A guided walk through a minibinder design against a hydrogenase maturation protease

The target is a hydrogenase maturation protease from Virgisporangium, possibly a single domain of the full protein. Enzymes of this family trim a short tail from the large subunit of a hydrogenase as it matures. The binder is a small protein of 76 residues. Both the structures and the changes in binding described here were predicted by computation; none was measured.

Target sequence: MSTFDSADHRPPSPDHAGRPLVAALGDTNLHDNGVGPAVLQHLAGRGLDVTLVSCDAETTASADFWRDRDLAILVEPICVQPCHPGRVHRMVMPRPGAGSLLVFAVETGDVGNGQGMSPAVAAATRRVADAIAAELTPTDPPVRGRPLPSHRQVQVAMP
Starting binder sequence: MSKYKYVVSSIMKNKGDSAVIQKLSKHLNNPYVEHIPIKEGTYVALYFESEKEAKAQLKKLRKNLPEYDFKPVKLQ

The predicted pose of the binder on its target:
Amino acid sequence: MSTFDSADHRPPSPDHAGRPLVAALGDTNLHDNGVGPAVLQHLAGRGLDVTLVSCDAETTASADFWRDRDLAILVEPICVQPCHPGRVHRMVMPRPGAGSLLVFAVETGDVGNGQGMSPAVAAATRRVADAIAAELTPTDPPVRGRPLPSHRQVQVAMP
Amino acid sequence: MSKYKYVVSSIMKNKGDSAVIQKLSKHLNNPYVEHIPIKEGTYVALYFESEKEAKAQLKKLRKNLPEYDFKPVKLQ
């Protein structure tokens, strides 16, 4: 089983309709590539009502994997050249099947064999965990989407 | 994420997330980027921890990527 401590060390909570899902890609044996599992580790100790899964990219392409989740989140390492290790990209993408997928992509530097992440990627791990925890925290009144701040000028960019 | 008070933004027309990531890779040193899909392409919001850093990076972005018309954004 590749699930984290909160799933392995206590009786499984029944998965309920719509339970949020956070999936992570990456390999703890490949330095910065371990950022996904590290984010799950940080989340597991927080008592959140969330399913945490370490998996591969093929699994995340399945509509069945994401089906009926109120919130679907993916954490993945990305390789970019030139890179800025620890830079986080928050992206809203279509979910396989129907609905939206929130993606936190973290730029990596050293992904060679070995344990431990660079300081910048380790700091990004904490930032991503905090951002995901905020996404999972209930907010006041329902039906508020995640709006752009009015001053971001998406409408102003229109002539 | 709440500590990032200073935002620089652009509409990167006809560019998806992969292209945005590649364009930013050479020119920017900031910890956090939001990608927001819109009809025209991608609205990019670049977050900075300080005004000094935001102003310095905005100058570099305008020099190196003038086609994207990066602008400062005041958060409410």

The starting design laid its second strand along a strand of the target. Binder residues Tyr32, Val33 and His35 lay over target residues Val88, His89, Arg90 and Met91, and the backbones of the two strands were hydrogen-bonded to each other. Binder Glu34 formed a salt bridge with target Arg146 and also lay against target Arg90. Beside this strand, the binder's first helix placed Ile21 among target Ile78, Val80 and His89, with Lys26 against target Pro82 and Asp17 against target Met91. At the edges, binder Tyr4 hydrogen-bonded to target Arg127, and binder Tyr43 rested on target Val154. This design was the first reference. Each variant below was compared with the reference of the moment, and its changes were kept only if it was predicted to bind better.

The first variant carried Q76I, near the binder's C-terminal end. The predicted direction for binding was downward, and by a large margin. Gln76 had made no lasting contact with the target. Ile76 packed against target Val88 and Phe104, and its backbone hydrogen-bonded to Val88 and Arg127. These contacts came with a different placement of the whole binder, so they cannot be read as simple additions. The likely lesson is that local contacts gained by a greasy residue did not repay the loss of the original arrangement. The reference was unchanged.

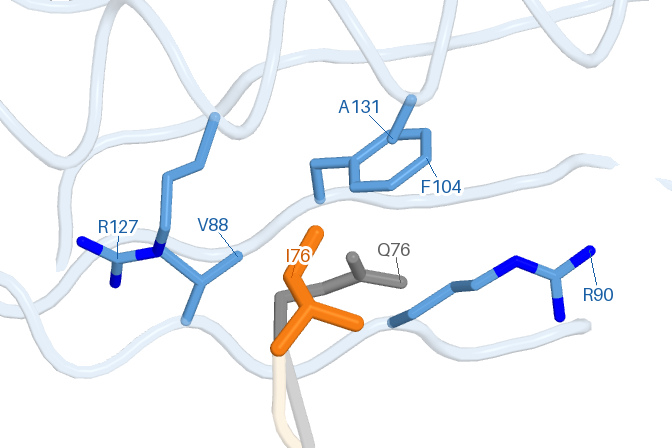
Close-up of Q76I, with the old side chain in gray, the new one in orange and target residues including Val88, Phe104 and Arg127 in blue; the old binder is laid onto the new pose. Throughout, dashed lines are the polar contacts of just the one model drawn; the text follows the consensus of the predictions, so the two can differ.

The next variant carried E34F, in the middle of the binding strand. Set against the reference, it was predicted to be much worse. Glu34 had paired its negative charge with target Arg146 and lain against Arg90. For Phe34 the prediction settled on no trustworthy placement, so its new contacts are unknown. A plausible reason is that phenylalanine, having no charge, could not replace an acid facing arginines. Glu34 stayed.

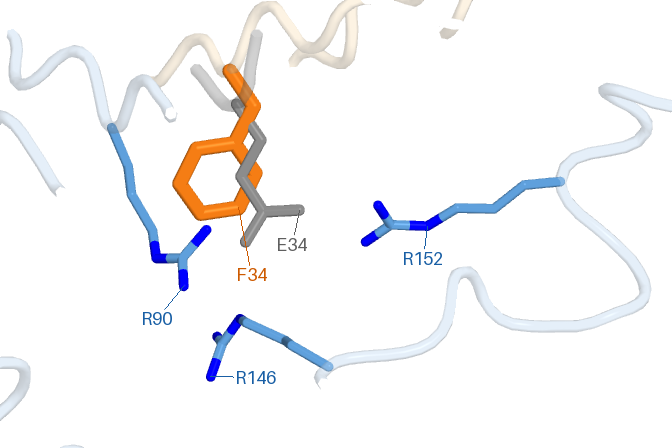
Close-up of E34F, with target residues Arg90, Arg146 and Arg152 drawn and the variant laid onto the earlier design's pose.

The third variant combined S25D, L28F and I38E. Carrying these changes, the complex was predicted to be far less stable than the reference. Ser25, on the first helix, had only grazed target Val80, Gln81, Pro82 and Arg87. Leu28 had used its backbone to hydrogen-bond to Arg87, and Ile38 had lightly met Val154. The variant gave no reliable complex from which to read new contacts. The old contacts do not explain so large a drop, and the changes cannot be judged separately. None was kept.

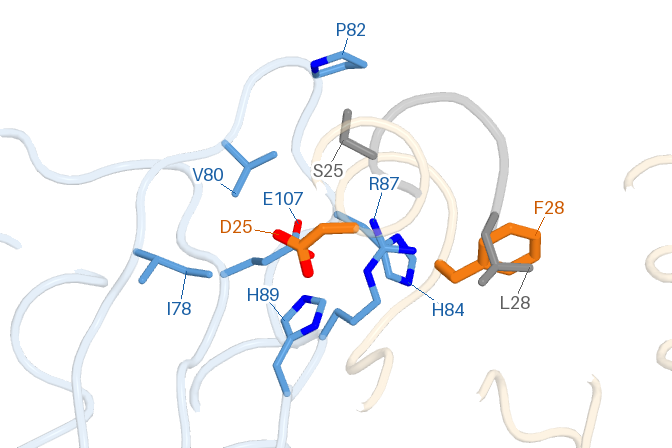
Close-up of S25D and L28F, with target residues including Val80, Pro82 and Arg87 drawn and the variant laid onto the earlier design's pose.

The fourth variant combined Y32K, E34H and Y47T. The model estimated that together they strongly diminished binding. Tyr32 had spread its aromatic ring over target Val88 and Arg90, and Glu34 had held its salt bridge with Arg146. Tyr47 had no steady contact to lose. The new complex could not be placed with confidence. One inference is that losing both an aromatic ring and an acid beside arginines was costly, although the share of each change is unknown. The reference remained the starting design.

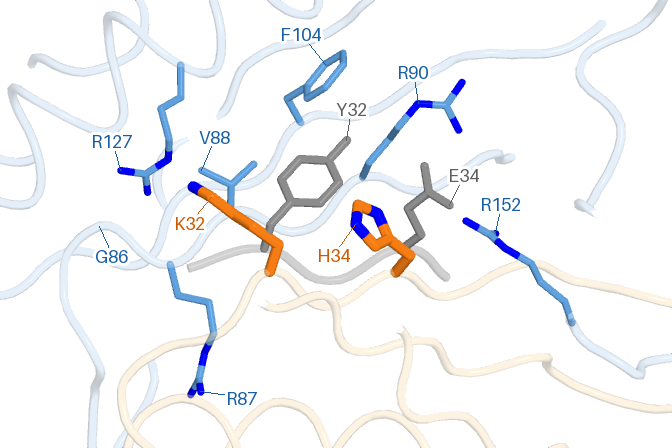
Close-up of E34H and Y32K, with target residues including Val88, Arg90 and Arg127 drawn and the variant laid onto the earlier design's pose.

The fifth variant combined L24W, P31Y and L75Y. These changes were expected to weaken the complex severely. Leu24 had just reached target Arg87, Pro31 had shared a backbone hydrogen bond with Val88, and Leu75 had no steady contact. Again, no dependable arrangement emerged. Three large aromatic side chains arriving at once may have been hard to accommodate, but the contacts cannot show which of them mattered. All three changes were dropped.

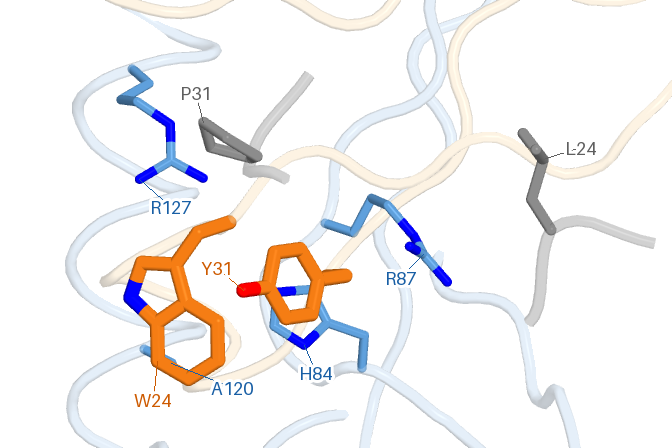
Close-up of P31Y and L24W, with target residues including His84, Arg87 and Arg127 drawn and the variant laid onto the earlier design's pose.

The sixth variant, built from the same reference, carried P37A, near the end of the binding strand. Toward the target, it was predicted to be the stronger binder. Pro37 had packed on target Val92. Ala37 instead formed a backbone hydrogen bond with Val92 and touched Met93. The binder shifted a little, bringing Asp17 onto Met93 and Ile36 onto Val92. The gain probably reflects backbone pairing that proline's ring hinders and alanine allows. P37A was carried forward, giving a new reference.

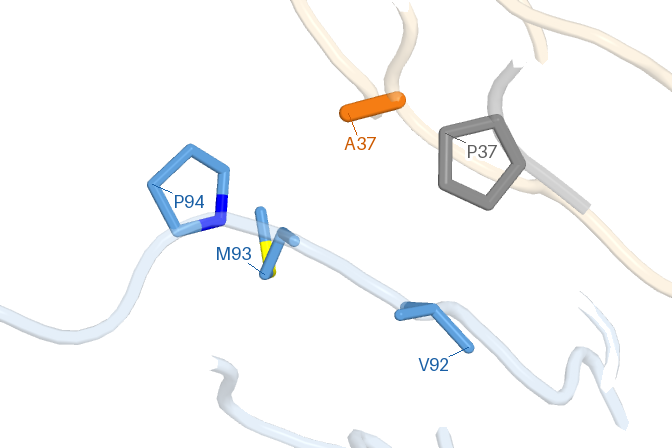
Close-up of P37A, with target residues Val92, Met93 and Pro94 drawn.

The seventh variant added S10V, Y43L and Q76N. The predicted direction was downward, and the drop was large. Neither residue 10 nor residue 76 held a steady contact before or after. Tyr43 had packed on target Val154, whereas Leu43 packed on His151. The binder also shifted, losing the contacts of Ile36 with Val92 and of Ala37 with Met93. Those losses fit a weaker complex, but they cannot be pinned on any one change. The P37A design remained the reference.

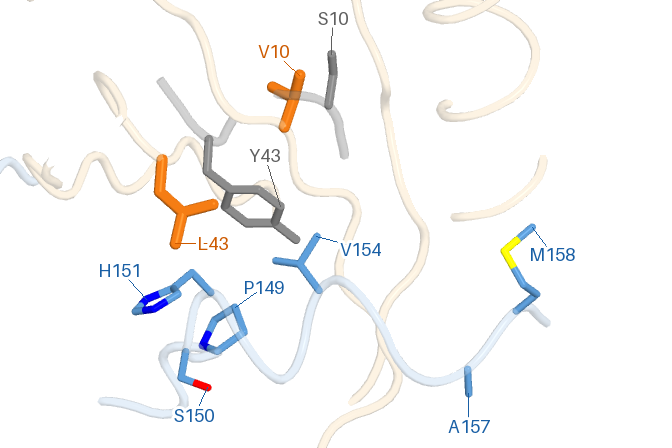
Close-up of Y43L and S10V, with target residues including His151, Val154 and Met158 drawn.

The eighth variant carried N29T, in the loop after the first helix. Compared with the reference, it was predicted to be worse. Asn29 had lightly touched target His84 and Arg87, and so did Thr29. The visible difference lay elsewhere: the binder shifted and Ala37 lost its contact with Met93. The local contacts therefore do not explain the result. Asn29 was retained.

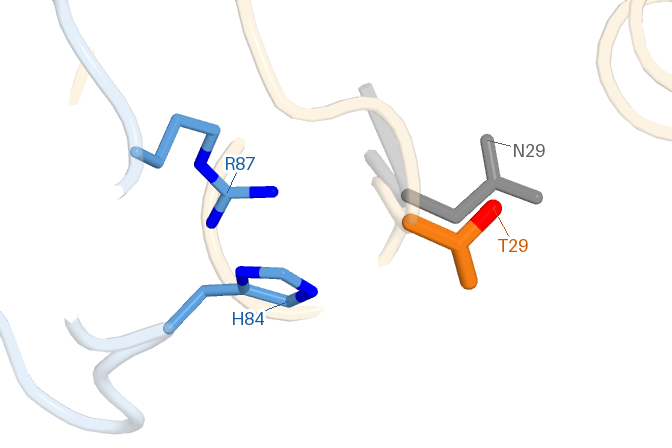
Close-up of N29T, with target residues His84 and Arg87 drawn.

The ninth variant carried Y43L alone. With this change, the complex was predicted to be less stable than the reference. Tyr43 had packed on target Val154. Leu43 moved to Met158 as the binder shifted. Both side chains can pack against greasy surfaces, but leucine lacks the aromatic ring, and that may be why it served less well here. Because Y43L stood alone, this result belongs to that change. Tyr43 stayed.

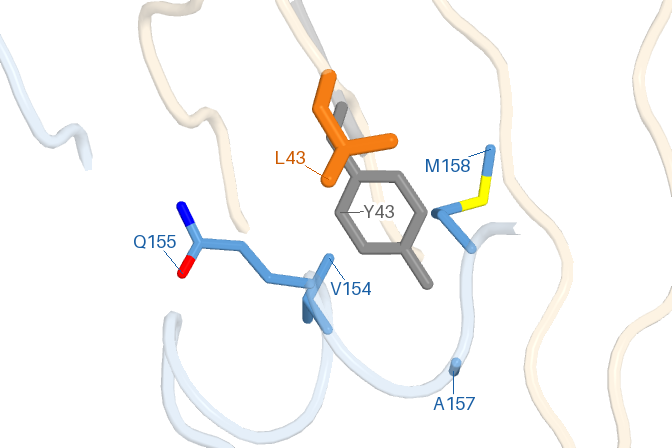
Close-up of Y43L, with target residues Val154, Gln155, Ala157 and Met158 drawn.

The tenth variant carried V33A, in the centre of the binding strand. The model estimated that it diminished binding. The backbone hydrogen bonds of residue 33 with target Val88 and Arg90 survived. What disappeared was the packing of Val33 on His89, along with a backbone hydrogen bond from binder Ser25 to Arg87. Alanine's smaller side chain probably left His89 less well covered. Val33 was kept.

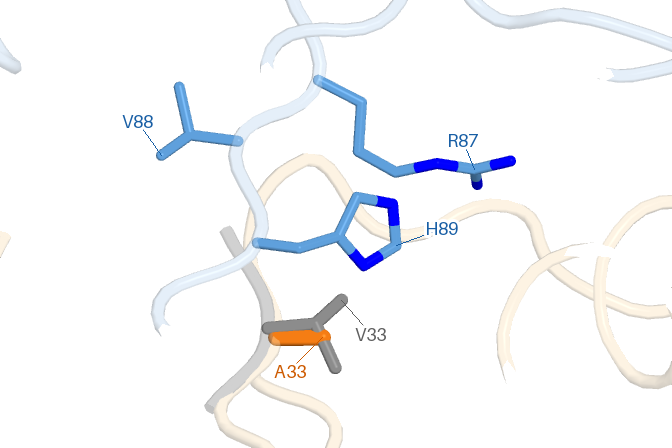
Close-up of V33A, with target residues Arg87, Val88 and His89 drawn.

The eleventh variant combined S2M, Y32R and E34Y. These changes were expected to weaken the complex greatly. Ser2 had no steady contact. Tyr32 lay on target Val88 and Arg90, and in this reference Glu34 formed its salt bridge with Arg90. The variant's position on the target could not be predicted reliably. Placing an arginine near target arginines while removing a nearby acid likely worked against attraction, although the changes were not separated. The reference did not move.

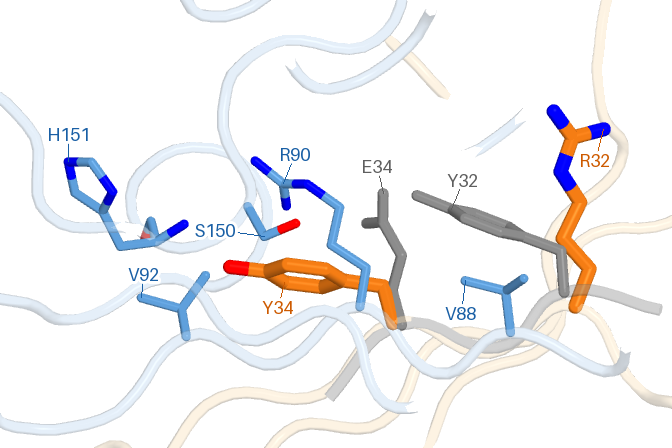
Close-up of Y32R and E34Y, with target residues including Val88, Arg90 and His151 drawn and the variant laid onto the earlier design's pose.

The twelfth variant was built from the P37A reference and carried D17P, on the first helix. Toward the target, it was predicted to be the stronger binder. Asp17 had packed on target Met91 and Met93, while Pro17 kept only the contact with Met91. The binder shifted so that Met1 gained Ala131 and Ala37 lost Met93. An uncharged side chain probably suits the greasy methionines better than a charged acid. D17P joined P37A in the new reference.

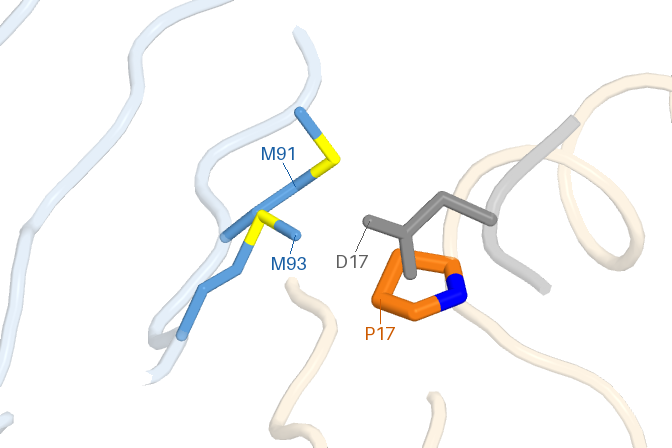
Close-up of D17P, with target residues Met91 and Met93 drawn and the old binder laid onto the new pose.

The thirteenth variant carried Y32D. The predicted direction for binding was downward, again by a wide margin. Tyr32 had covered target Val88 and Arg90. Asp32 still touched Val88, hydrogen-bonded to its backbone and formed a salt bridge with Arg127. Yet the shifted binder lost contacts made by Met1, Leu28 and Pro31. It seems that new polar contacts did not make up for the lost aromatic surface. Tyr32 was retained.

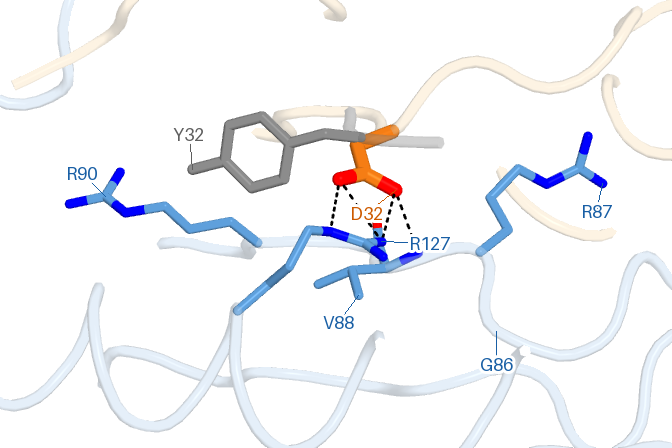
Close-up of Y32D, with target residues including Val88, Arg90 and Arg127 drawn.

The fourteenth variant carried P31E, in the loop leading into the binding strand. Measured against the reference, it was predicted to be better. Pro31 had offered a backbone hydrogen bond with target Val88. Glu31 kept that bond and added both packing and a hydrogen bond with His84. The likely benefit is a polar, acidic side chain beside a histidine able to interact with it. P31E was carried forward with P37A and D17P.

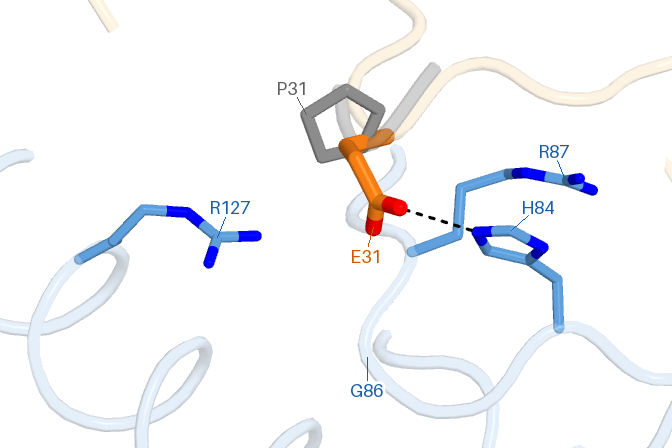
Close-up of P31E, with target residues His84, Gly86, Arg87 and Arg127 drawn.

The fifteenth variant combined Q22V, K26R and K39Q. Carrying them, the complex was predicted to be much less stable than the reference. Gln22 had skimmed target Cys79, Val80 and Gln81, Lys26 had packed on Pro82, and Lys39 had lightly met Ala157. No firm binding position was found for the variant. These modest starting contacts do not account for the size of the loss, and no single change can be blamed. All three were discarded.

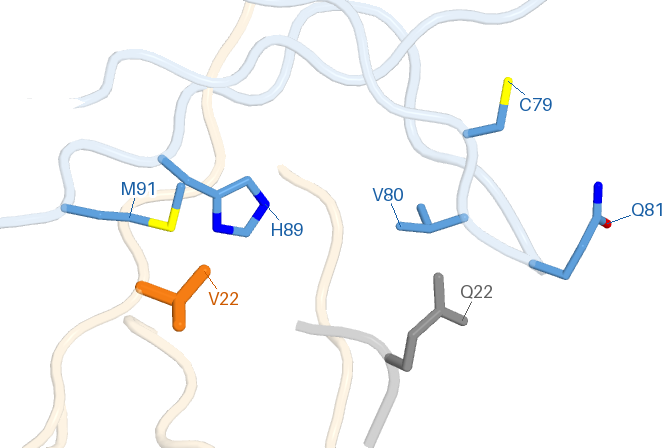
Close-up of Q22V, with target residues including Cys79, Val80 and Gln81 drawn and the variant laid onto the earlier design's pose.

The sixteenth variant combined N30S, A45S and V73E. The model estimated that together they boosted binding. Ser30 kept the backbone hydrogen bond that Asn30 had made to target Arg87. Ala45 had barely met Leu148, and Ser45 lost even that. Residue 73 had no steady contact in either form. The binder shifted, and Met1 came away from Val88. Nothing in these contacts explains the gain, so the credit stays with the group. All three changes entered the new reference.

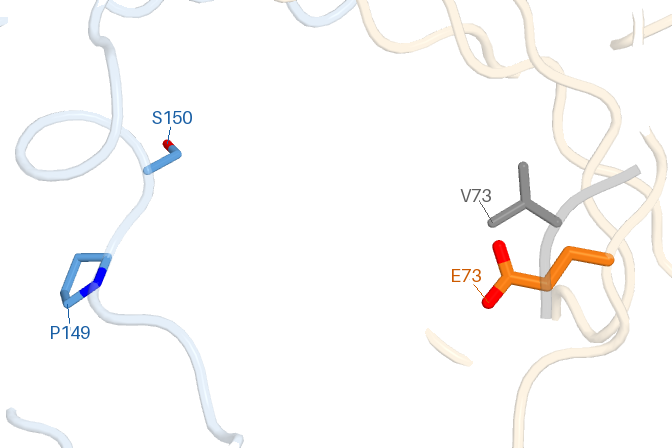
Close-up of V73E, with target residues Pro149 and Ser150 drawn.

The seventeenth variant combined S30R, E31S and E34D. These changes were expected to weaken the complex. Arg30 lost the backbone hydrogen bond to target Arg87, and Ser31 lost the contacts with His84 while keeping its backbone bond with Val88. Asp34 formed a salt bridge with Arg90, where Glu34 had packed. Binder Ser25 and Tyr47 picked up new contacts, but these evidently did not compensate. Losing the His84 contacts may have contributed, though the changes were not tested apart. The reference stood.

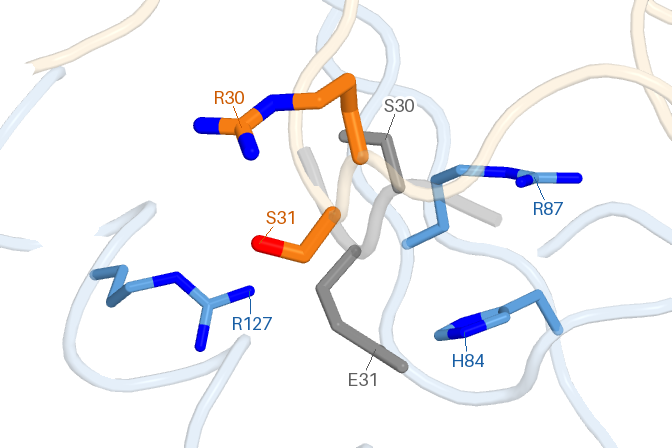
Close-up of E31S and S30R, with target residues His84, Arg87 and Arg127 drawn.

The overall best design therefore carried P37A, D17P, P31E, N30S, A45S and V73E. It was predicted to bind far better than the starting design, with a confidently modelled interface.

Final binder sequence: MSKYKYVVSSIMKNKGPSAVIQKLSKHLNSEYVEHIAIKEGTYVSLYFESEKEAKAQLKKLRKNLPEYDFKPEKLQ

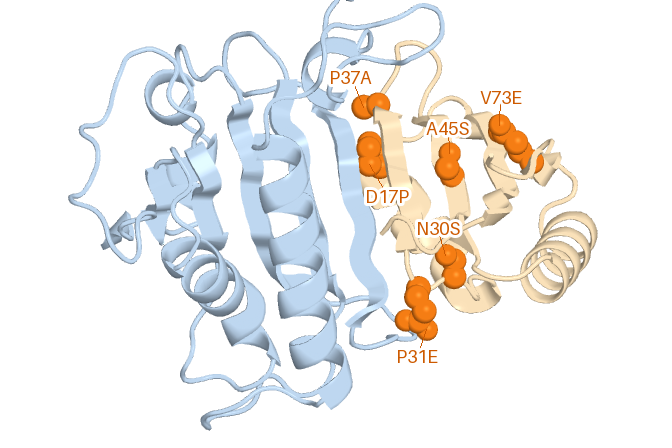
The whole final complex, with the target in pale blue, the binder in pale orange and the side chains that differ from the start shown as orange spheres.

For this target, the predictions favor a binder strand running along target residues Val88 to Val92. Binder position 32 should keep its tyrosine over Val88 and Arg90: the aspartate change alone was predicted to be costly, and lysine and arginine fared badly in combinations. Position 33 favors valine over alanine, apparently because it covers His89 better. Position 34 favors glutamate near the arginines. Phenylalanine alone was much worse there; histidine, tyrosine and even aspartate appeared in losing groups, so their own effects are less certain. At position 37, alanine is preferred to proline and pairs with the backbone of Val92. His35 also sits centrally, touching His89 and Met91, but it was never changed.

Around that strand, the predictions favor an uncharged residue such as proline at position 17, beside Met91 and Met93, and glutamate at position 31, where it can reach His84. Ile21 fills the greasy patch around Ile78 and Val80, though no variant tested it. Tyrosine is favored over leucine at position 43, and asparagine over threonine at position 29, the latter without a clear explanation from contacts. Serine at position 30 preserves the backbone bond to Arg87, but its own value was never isolated from the changes at 45 and 73.

What to avoid follows from the same comparisons: removing the acid at 34, trading the aromatic ring at 32 for a charge, and adding a greasy residue at 76 that may draw the binder into another placement. Extra contacts alone are a poor guide, since some variants gained them and were still predicted to bind less well. Changes on the helix face at 22, 24, 25 and 26 deserve caution, but they were tried only in groups, so the predictions do not show which of them did harm.